Researcher: The target is the translation repressor RelE from Phyllobacteriaceae: MSWRVEFTLRAKKDIERLSTKDQRRILEFLSGRVSAHPDPKVLAKRLTATKEEAWRFRVGDYRIIVQFWDSRLVVLVVEIGNRREVYR

The starting binder is a nanobody: DVQLVESGGGLVQPGGSLRLSCAASGDIGFIVRMGWYRQAPGKQRELVATISSLGSTKYADSVKGRFTISRDNAKNTVYLQMNSLRPEDTAVYYCNADYFDPGFINKNYWGQGTLVTVSS

Modelled complex:
Amino acid sequence: MSWRVEFTLRAKKDIERLSTKDQRRILEFLSGRVSAHPDPKVLAKRLTATKEEAWRFRVGDYRIIVQFWDSRLVVLVVEIGNRREVYR
Amino acid sequence: DVQLVESGGGLVQPGGSLRLSCAASGDIGFIVRMGWYRQAPGKQRELVATISSLGSTKYADSVKGRFTISRDNAKNTVYLQMNSLRPEDTAVYYCNADYFDPGFINKNYWGQGTLVTVSS
């Protein structure tokens, strides 16, 4: 069983702003660890204060906000942010 | 479009060696992992070896110590050095790439395969 990783337009913009090194680190985590994992939710933290069910991965200084579409086996990346870009 | 071109297969005696190559080209944004799988008649395709963009490798237990996967600095080609070949290594060997295209869509692509026959 493998999960397909997809990006929203917001997430594509987020990752495009990152260095090539950080893009590779994030993409390798999503395709290598998450996509191949039988239950990738165990690698993530559920976010409780959202209207929609959402989950967070951490890769280095970045948080990656995702949704899991179980019936389609899709991990939808919604947002990628640096933890330290909070008050600008 | 993406292309994976395998080469290096053939007929070899038990105990011999072969080196497989797989060159990737086309509309690739980021290769996450490339590797080799094999399929013997009547069996399902099985992992042989993979190498990630950072150089991390994995091997099937049946080939550890005999096969080595590597990639060149250009990141477009992976190699499988197969030493101490045995008749049970006979199979079609397929190159596989897991990658994101320039639009960040995750894709997986297979080569057409190259036949390796280990026979006395």
């Amino acid at each position: 069983m493998s999960w397909r990783v997809e990006f929203t337009l917001r997430a594509k913009k987020d990752i495009e702003r990152l260095s090539t090194k950080d893009q590779r680190r994030i993409l390798e985590f999503l395709s290598g660890r998450v996509s191949a994992h039988p239950d990738p939710k165990v690698l993530a933290k559920r976010l409780t204060a959202t209207k929609e069910e959402a989950w967070r991965f951490r890769v280095g200084d970045y948080r990656i906000i995702v949704q899991f579409w179980d019936s389609r086996l899709v991990v939808l990346v919604v947002e990628i942010g640096n933890r330290r870009e909070v008050y600008r | 479009d993406v292309q994976l071109v395998e080469s290096g297969g053939g007929l070899v005696q038990p105990g011999g060696s072969l080196r497989l190559s797989c060159a990737a080209s086309g509309d690739i944004g980021f290769i996450v992992r490339m590797g080799w799988y094999r399929q013997a008649p009547g069996k399902q395709r099985e992992l042989v070896a993979t190498i990630s963009s950072l150089g991390s490798t994995k091997y099937a237990d049946s080939v550890k110590g005999r096969f080595t996967i590597s990639r060149d600095n250009a990141k477009n080609t992976v190699y499988l050095q197969m030493n101490s070949l045995r008749p049970e290594d006979t199979a079609v060997y397929y190159c596989n790439a897991d990658y994101f295209d320039p639009g960040f869509i995750n894709k997986n692509y297979w080569g057409q395969g190259t036949l390796v026959t280990v026979s006395s």

Where does it sit?

Modeller: Against the target's strand residues V5 and F7 and helical residues from K12 to S31. In the binder, F30 and V32 of CDR1 meet the target's R24, L27 and S31, and L54 of CDR2 meets its E28. From CDR3, F100 and F104 cover the target's hydrophobic V5, F7, I15 and L27. Numbering is sequential along each chain, not an antibody scheme. Every structure and binding outcome here is a computed prediction, not a measurement.

Researcher: Each trial changes the incumbent, the best binder so far. What does F30->M do?

Modeller: Predicted binding is about unchanged. Methionine keeps the ring's contacts with the target's R24 and L27 and adds Q23. The pose shifts, with the binder's D98 gaining a hydrogen bond while its V32 and F100 lose some packing. The starting design stays the incumbent.

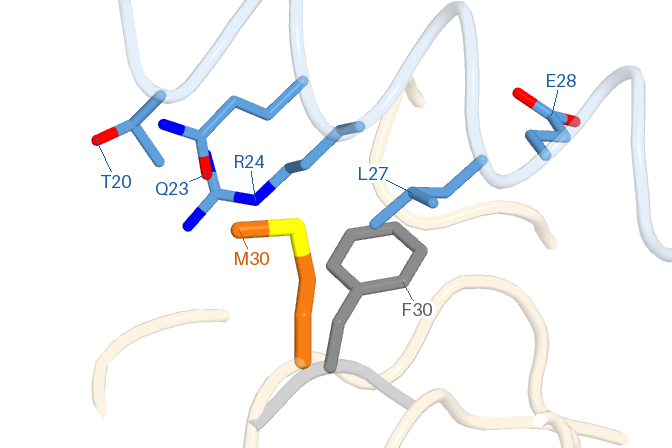
F30->M near the target's Q23, R24 and L27, with the old side chain gray, the new one orange and target residues blue. These views use one predicted model apiece and draw its polar contacts as dashes; only those that persist from model to model count as bonds in the text.

Researcher: And F100->G in CDR3?

Modeller: Computed binding goes down sharply. The ring lies against the target's V5, F7 and L27, and without it no reliable pose emerges. Glycine presumably leaves that hydrophobic patch uncovered, so F100 stays.

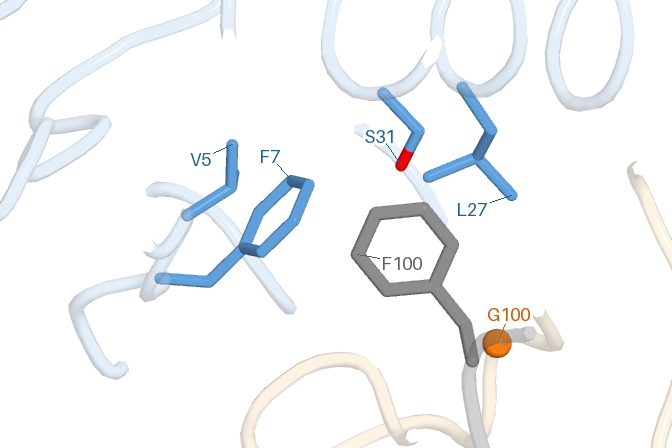
F100->G overlaid on the earlier pose, by the target's V5, F7 and L27.

Researcher: What about N106->L, further along that loop?

Modeller: Predicted binding is reduced, and the placement becomes uncertain. Asparagine only grazes the target's V5, so its contacts don't explain the drop. The change is discarded.

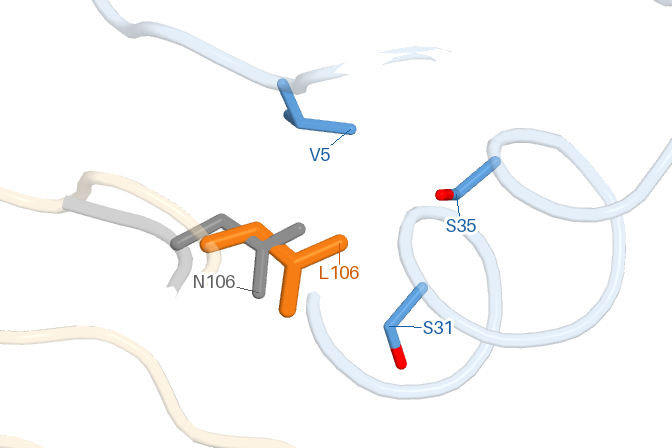
N106->L near the target's V5, S31 and S35.

Researcher: Next is G29->R + F30->Y + G103->D.

Modeller: Computed binding goes up, making this the incumbent. Where glycine had no steady contact, R29 forms a salt bridge with the target's E16. Y30 still lies against the target's L27 and adds a hydrogen bond to Q23. D103 only brushes the target's K12, losing glycine's backbone hydrogen bond. The new polar pairings may outweigh that loss, but no single change can be credited.

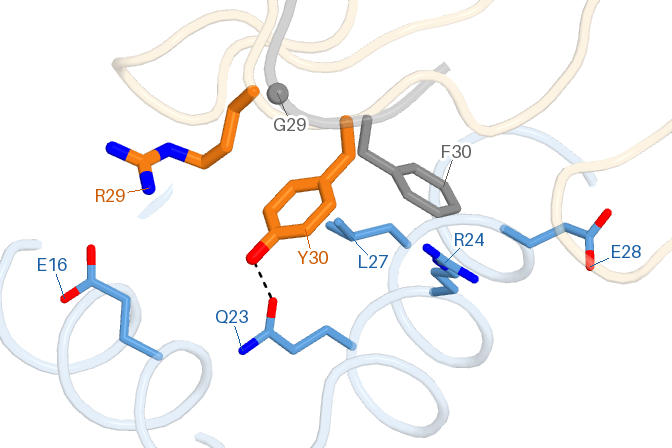
G29->R and F30->Y with the target's E16, Q23, R24 and L27.

Researcher: How does S53->N + L54->F + F100->A fare?

Modeller: It is far less likely to bind, by the model, and is dropped with no dependable pose. In CDR2, S53 skims the target's R24 and L54 rests on E28. Losing the F100 ring is a plausible cause, given the glycine result, though the CDR2 changes may contribute.

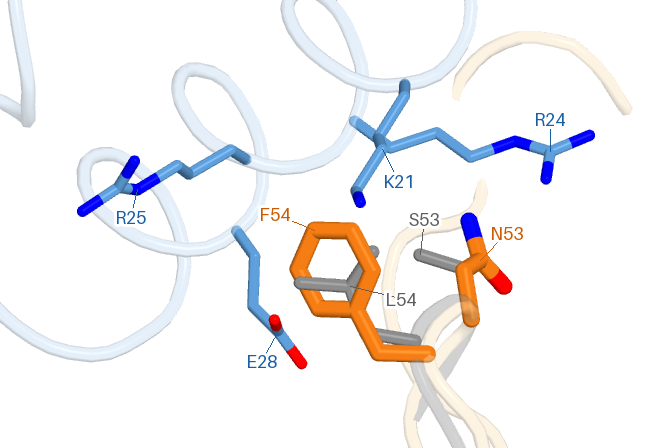
S53->N and L54->F overlaid on the earlier pose, near the target's R24, R25 and E28.

Researcher: What happens with F100->W?

Modeller: Predicted binding is improved, and W100 joins the incumbent. Tryptophan keeps the contacts with the target's V5, F7, L27 and S31, reaches L30, and hydrogen-bonds to S31 and the L27 backbone. Its larger ring, which carries an NH donor, seems to suit a hydrophobic patch with a polar edge.

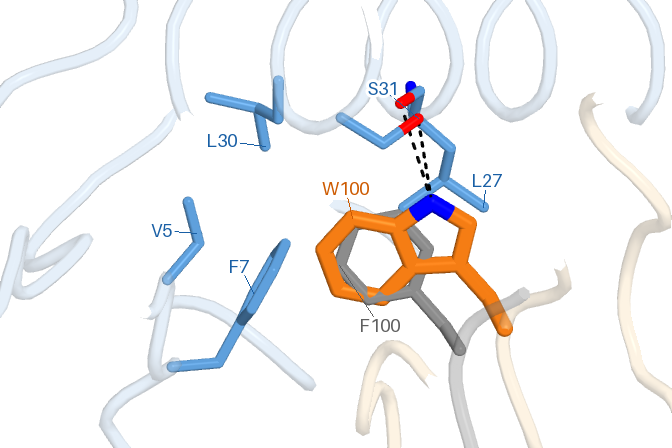
F100->W among the target's V5, F7, L27, L30 and S31.

Researcher: Back in CDR1, V32->D?

Modeller: That is predicted to be severely damaging, and no convincing pose remains. Valine sits lightly against the target's E28 and S31, so aspartate probably puts one negative charge beside another. Valine is kept.

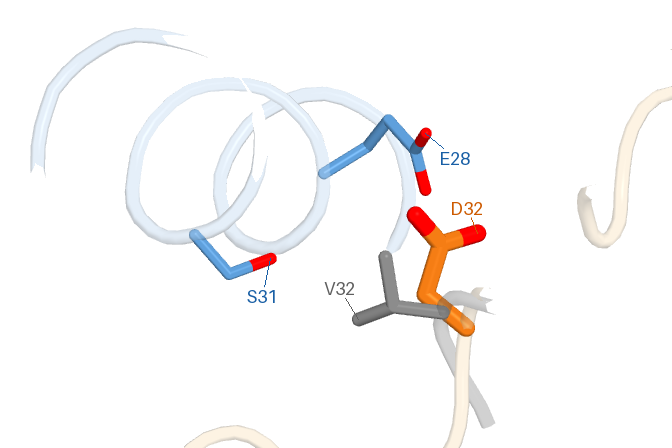
V32->D overlaid on the earlier pose, beside the target's E28 and S31.

Researcher: And V32->N?

Modeller: Computed binding goes down, though less steeply. Asparagine hydrogen-bonds to the target's R24 backbone and leans on E28, while the binder's R33, S53 and D98 gain polar contacts. However, its R29 loses the salt bridge, and its Y30 comes off the target's R24 and L27. The new bonds apparently don't repay those losses, so the incumbent stands.

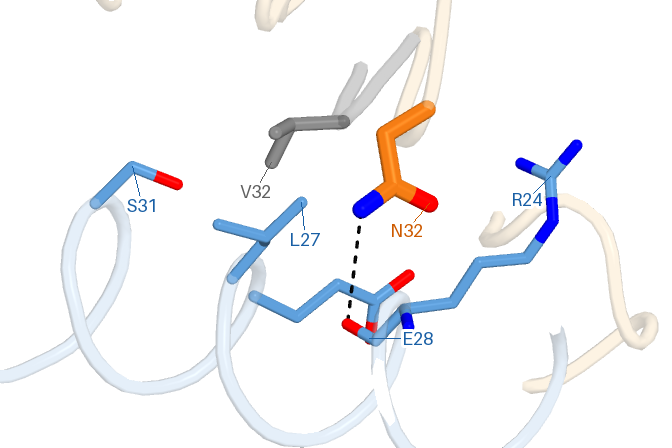
V32->N with the target's R24, L27, E28 and S31.

Researcher: What of S53->L + F104->D + N106->Q?

Modeller: Predicted binding is greatly reduced, the pose is unresolved, and none of these is kept. S53 and N106 hardly reach the target, whereas F104 spans its F7, K12, I15, E16 and L27. A charge on that largely nonpolar surface is the likeliest culprit, though it isn't tested alone.

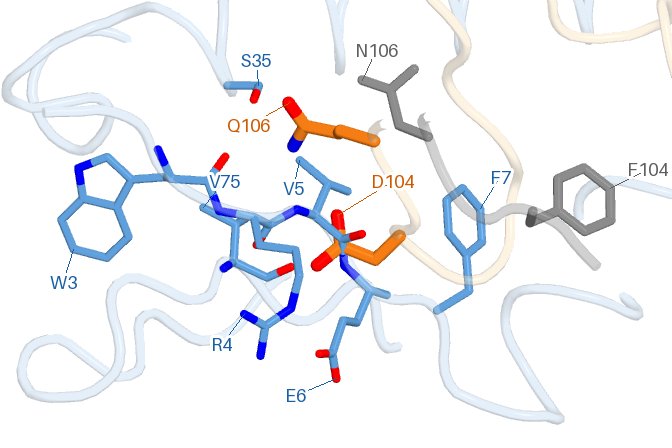
F104->D and N106->Q overlaid on the earlier pose, near the target's V5, E6 and F7.

Researcher: Now S52->G, in CDR2.

Modeller: The change is predicted to be advantageous and enters the incumbent. Both residues merely graze the target's E28, so the local contact doesn't explain it. Elsewhere, the binder's R33 gains a salt bridge with E28, and its V32 settles against the target's L27. Its R29 trades the E16 salt bridge for a backbone hydrogen bond to the target's R24, and its Y30 loses some packing. Glycine may let the loops reseat.

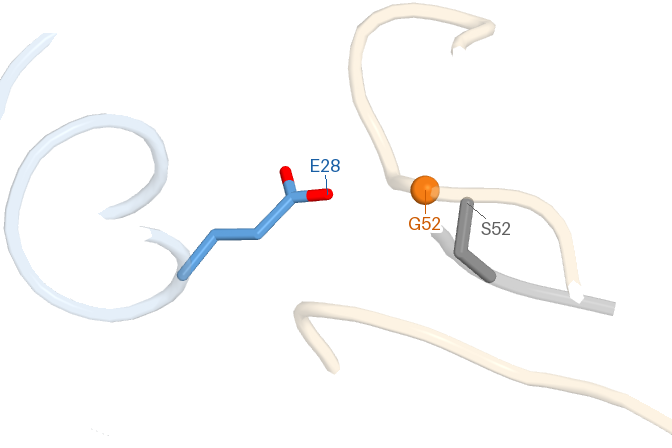
S52->G beside the target's E28.

Researcher: What does V32->H do?

Modeller: Computed binding falls a long way, so valine stays. Histidine keeps the contact with the target's L27 but exchanges E28 for R24, and the binder's W100 loses touch with the target's L30. The bulkier, more polar ring may disturb the neighbouring packing.

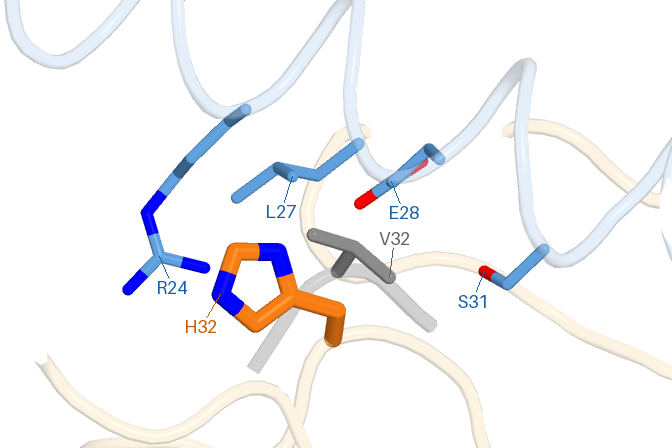
V32->H near the target's R24, L27, E28 and S31.

Researcher: And V32->H + Y99->F + D101->S?

Modeller: The set is much less likely to bind, by the model, and is rejected without a trustworthy pose. Neither Y99 nor D101 in CDR3 has a steady target contact. Histidine alone could account for the fall, and the additions don't rescue it.

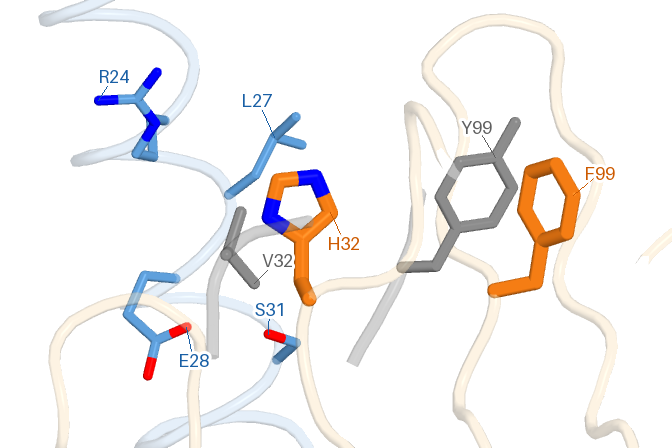
V32->H and Y99->F with the target's R24, L27, E28 and S31.

Researcher: How about F104->H?

Modeller: Predicted binding is heavily reduced, with no settled pose. Histidine is aromatic too, but smaller and more polar, which probably suits the target's F7, I15 and L27 poorly. F104 is retained.

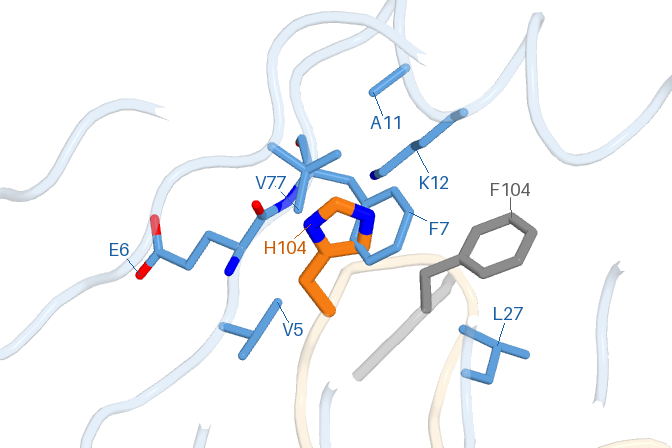
F104->H overlaid on the earlier pose, near the target's F7, K12 and L27.

Researcher: What does W100->F do in this background?

Modeller: Computed binding goes down steeply, so tryptophan stays. Phenylalanine still covers the target's V5, F7 and L27, but loses L30, S31 and both hydrogen bonds. The binder's R29 and D98 also lose hydrogen bonds, and new contacts from its V32 and D103 don't compensate. This supports a role for tryptophan's extra reach and polarity.

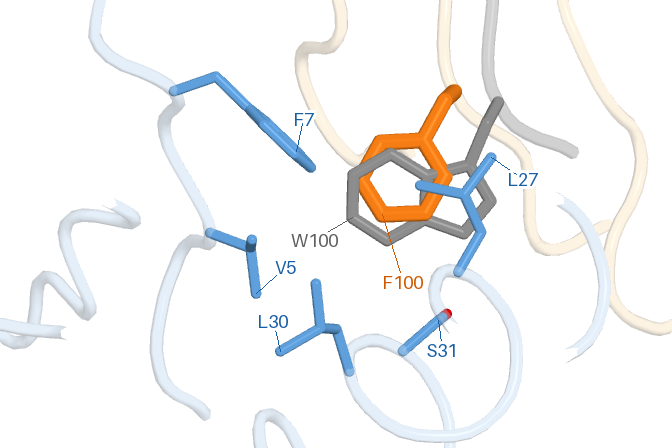
W100->F among the target's V5, F7, L27, L30 and S31.

Researcher: And S53->I?

Modeller: It is predicted to be very damaging, leaves the placement in doubt, and is set aside. Serine has only glancing contact with the target's R24 and E28. A branched hydrophobic side chain may crowd that charged pair, but the contacts don't establish this.

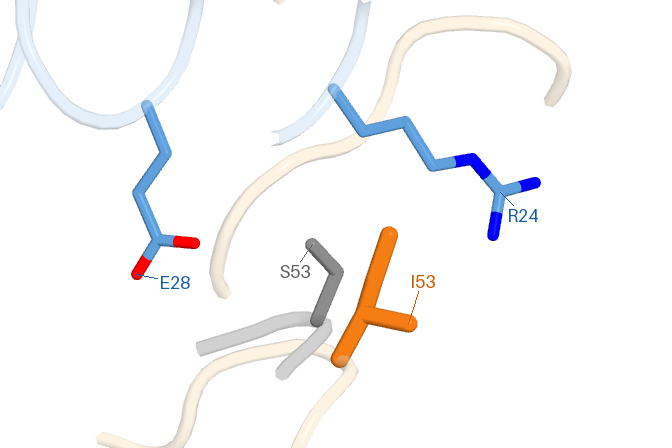
S53->I overlaid on the earlier pose, by the target's R24 and E28.

Researcher: What about R29->K + V32->L + D98->L?

Modeller: Predicted binding is much reduced, no firm pose appears, and the incumbent holds. Leucine cannot make D98's side-chain hydrogen bond to the target's S31, and V32's replacement may be too large beside the target's L27 and E28. R29 bonds to the target's R24 through backbone, which lysine might preserve. The effects can't be separated.

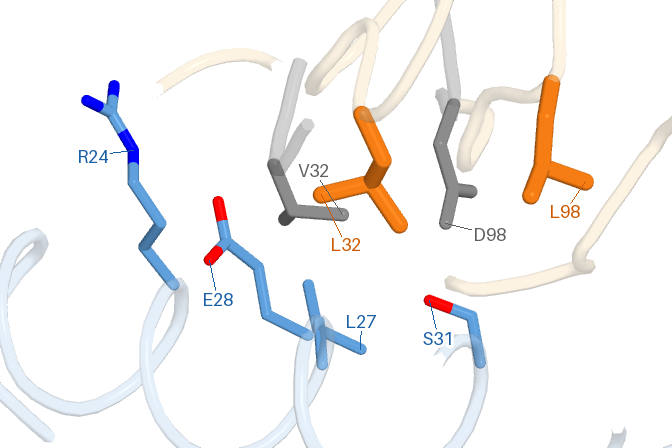
V32->L and D98->L near the target's R24, L27, E28 and S31.

Researcher: And S53->K + D98->E + F104->T?

Modeller: Computed binding goes down greatly, and the set is discarded. The binder adopts a different pose, where K53 forms a salt bridge with the target's E52, lies against A54 and I65, and makes a backbone hydrogen bond to E79. Neither E98 nor T104 holds a steady contact. Contacts on another surface seem a poor substitute for those of D98 and F104.

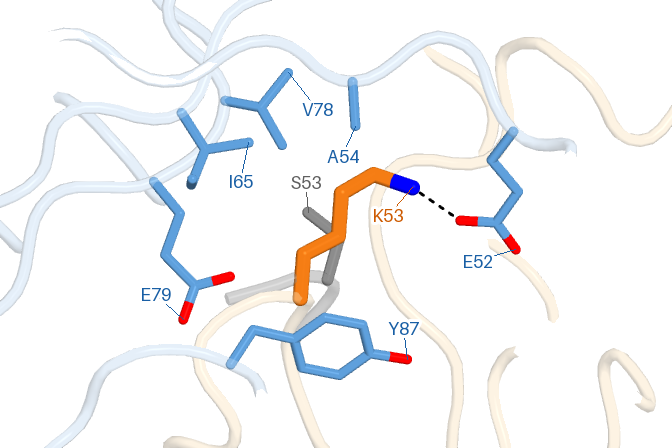
S53->K with the old binder overlaid on the new pose, near the target's E52, A54, I65 and E79.

Researcher: Which design is best overall?

Modeller: The one carrying G29->R + F30->Y + S52->G + F100->W + G103->D: DVQLVESGGGLVQPGGSLRLSCAASGDIRYIVRMGWYRQAPGKQRELVATIGSLGSTKYADSVKGRFTISRDNAKNTVYLQMNSLRPEDTAVYYCNADYWDPDFINKNYWGQGTLVTVSS

Its predicted binding is greatly improved over the start, though the modelled interface is only moderately certain.

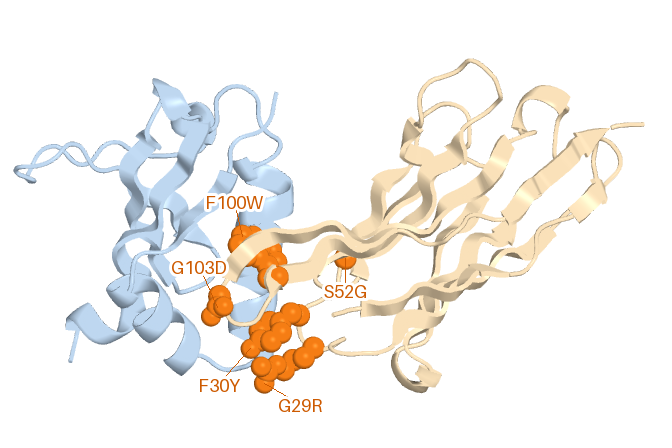
The whole final complex, with the target pale blue, the binder pale orange and side chains that differ from the start as orange spheres.

Researcher: So what does this target want from a binder?

Modeller: The predictions favor two large aromatics in CDR3. W100 covers the target's V5, F7, L27 and L30 while hydrogen-bonding at the patch's edge, and F104 covers its F7, I15 and L27. Around them, the binder's Y30 and compact V32 meet the target's L27, and its L54 meets the target's R25. Polar support comes from the binder's R33, D98 and R29, paired with the target's E28, S31 and R24 respectively.

In the binder, the predictions favor glycine at 52, serine at 53 and asparagine at 106, despite their light contacts. They argue against shrinking 100, putting a smaller, polar residue at 104, or making 32 acidic, polar or bulky. Extra hydrogen bonds are not expected to help if they cost the surrounding packing.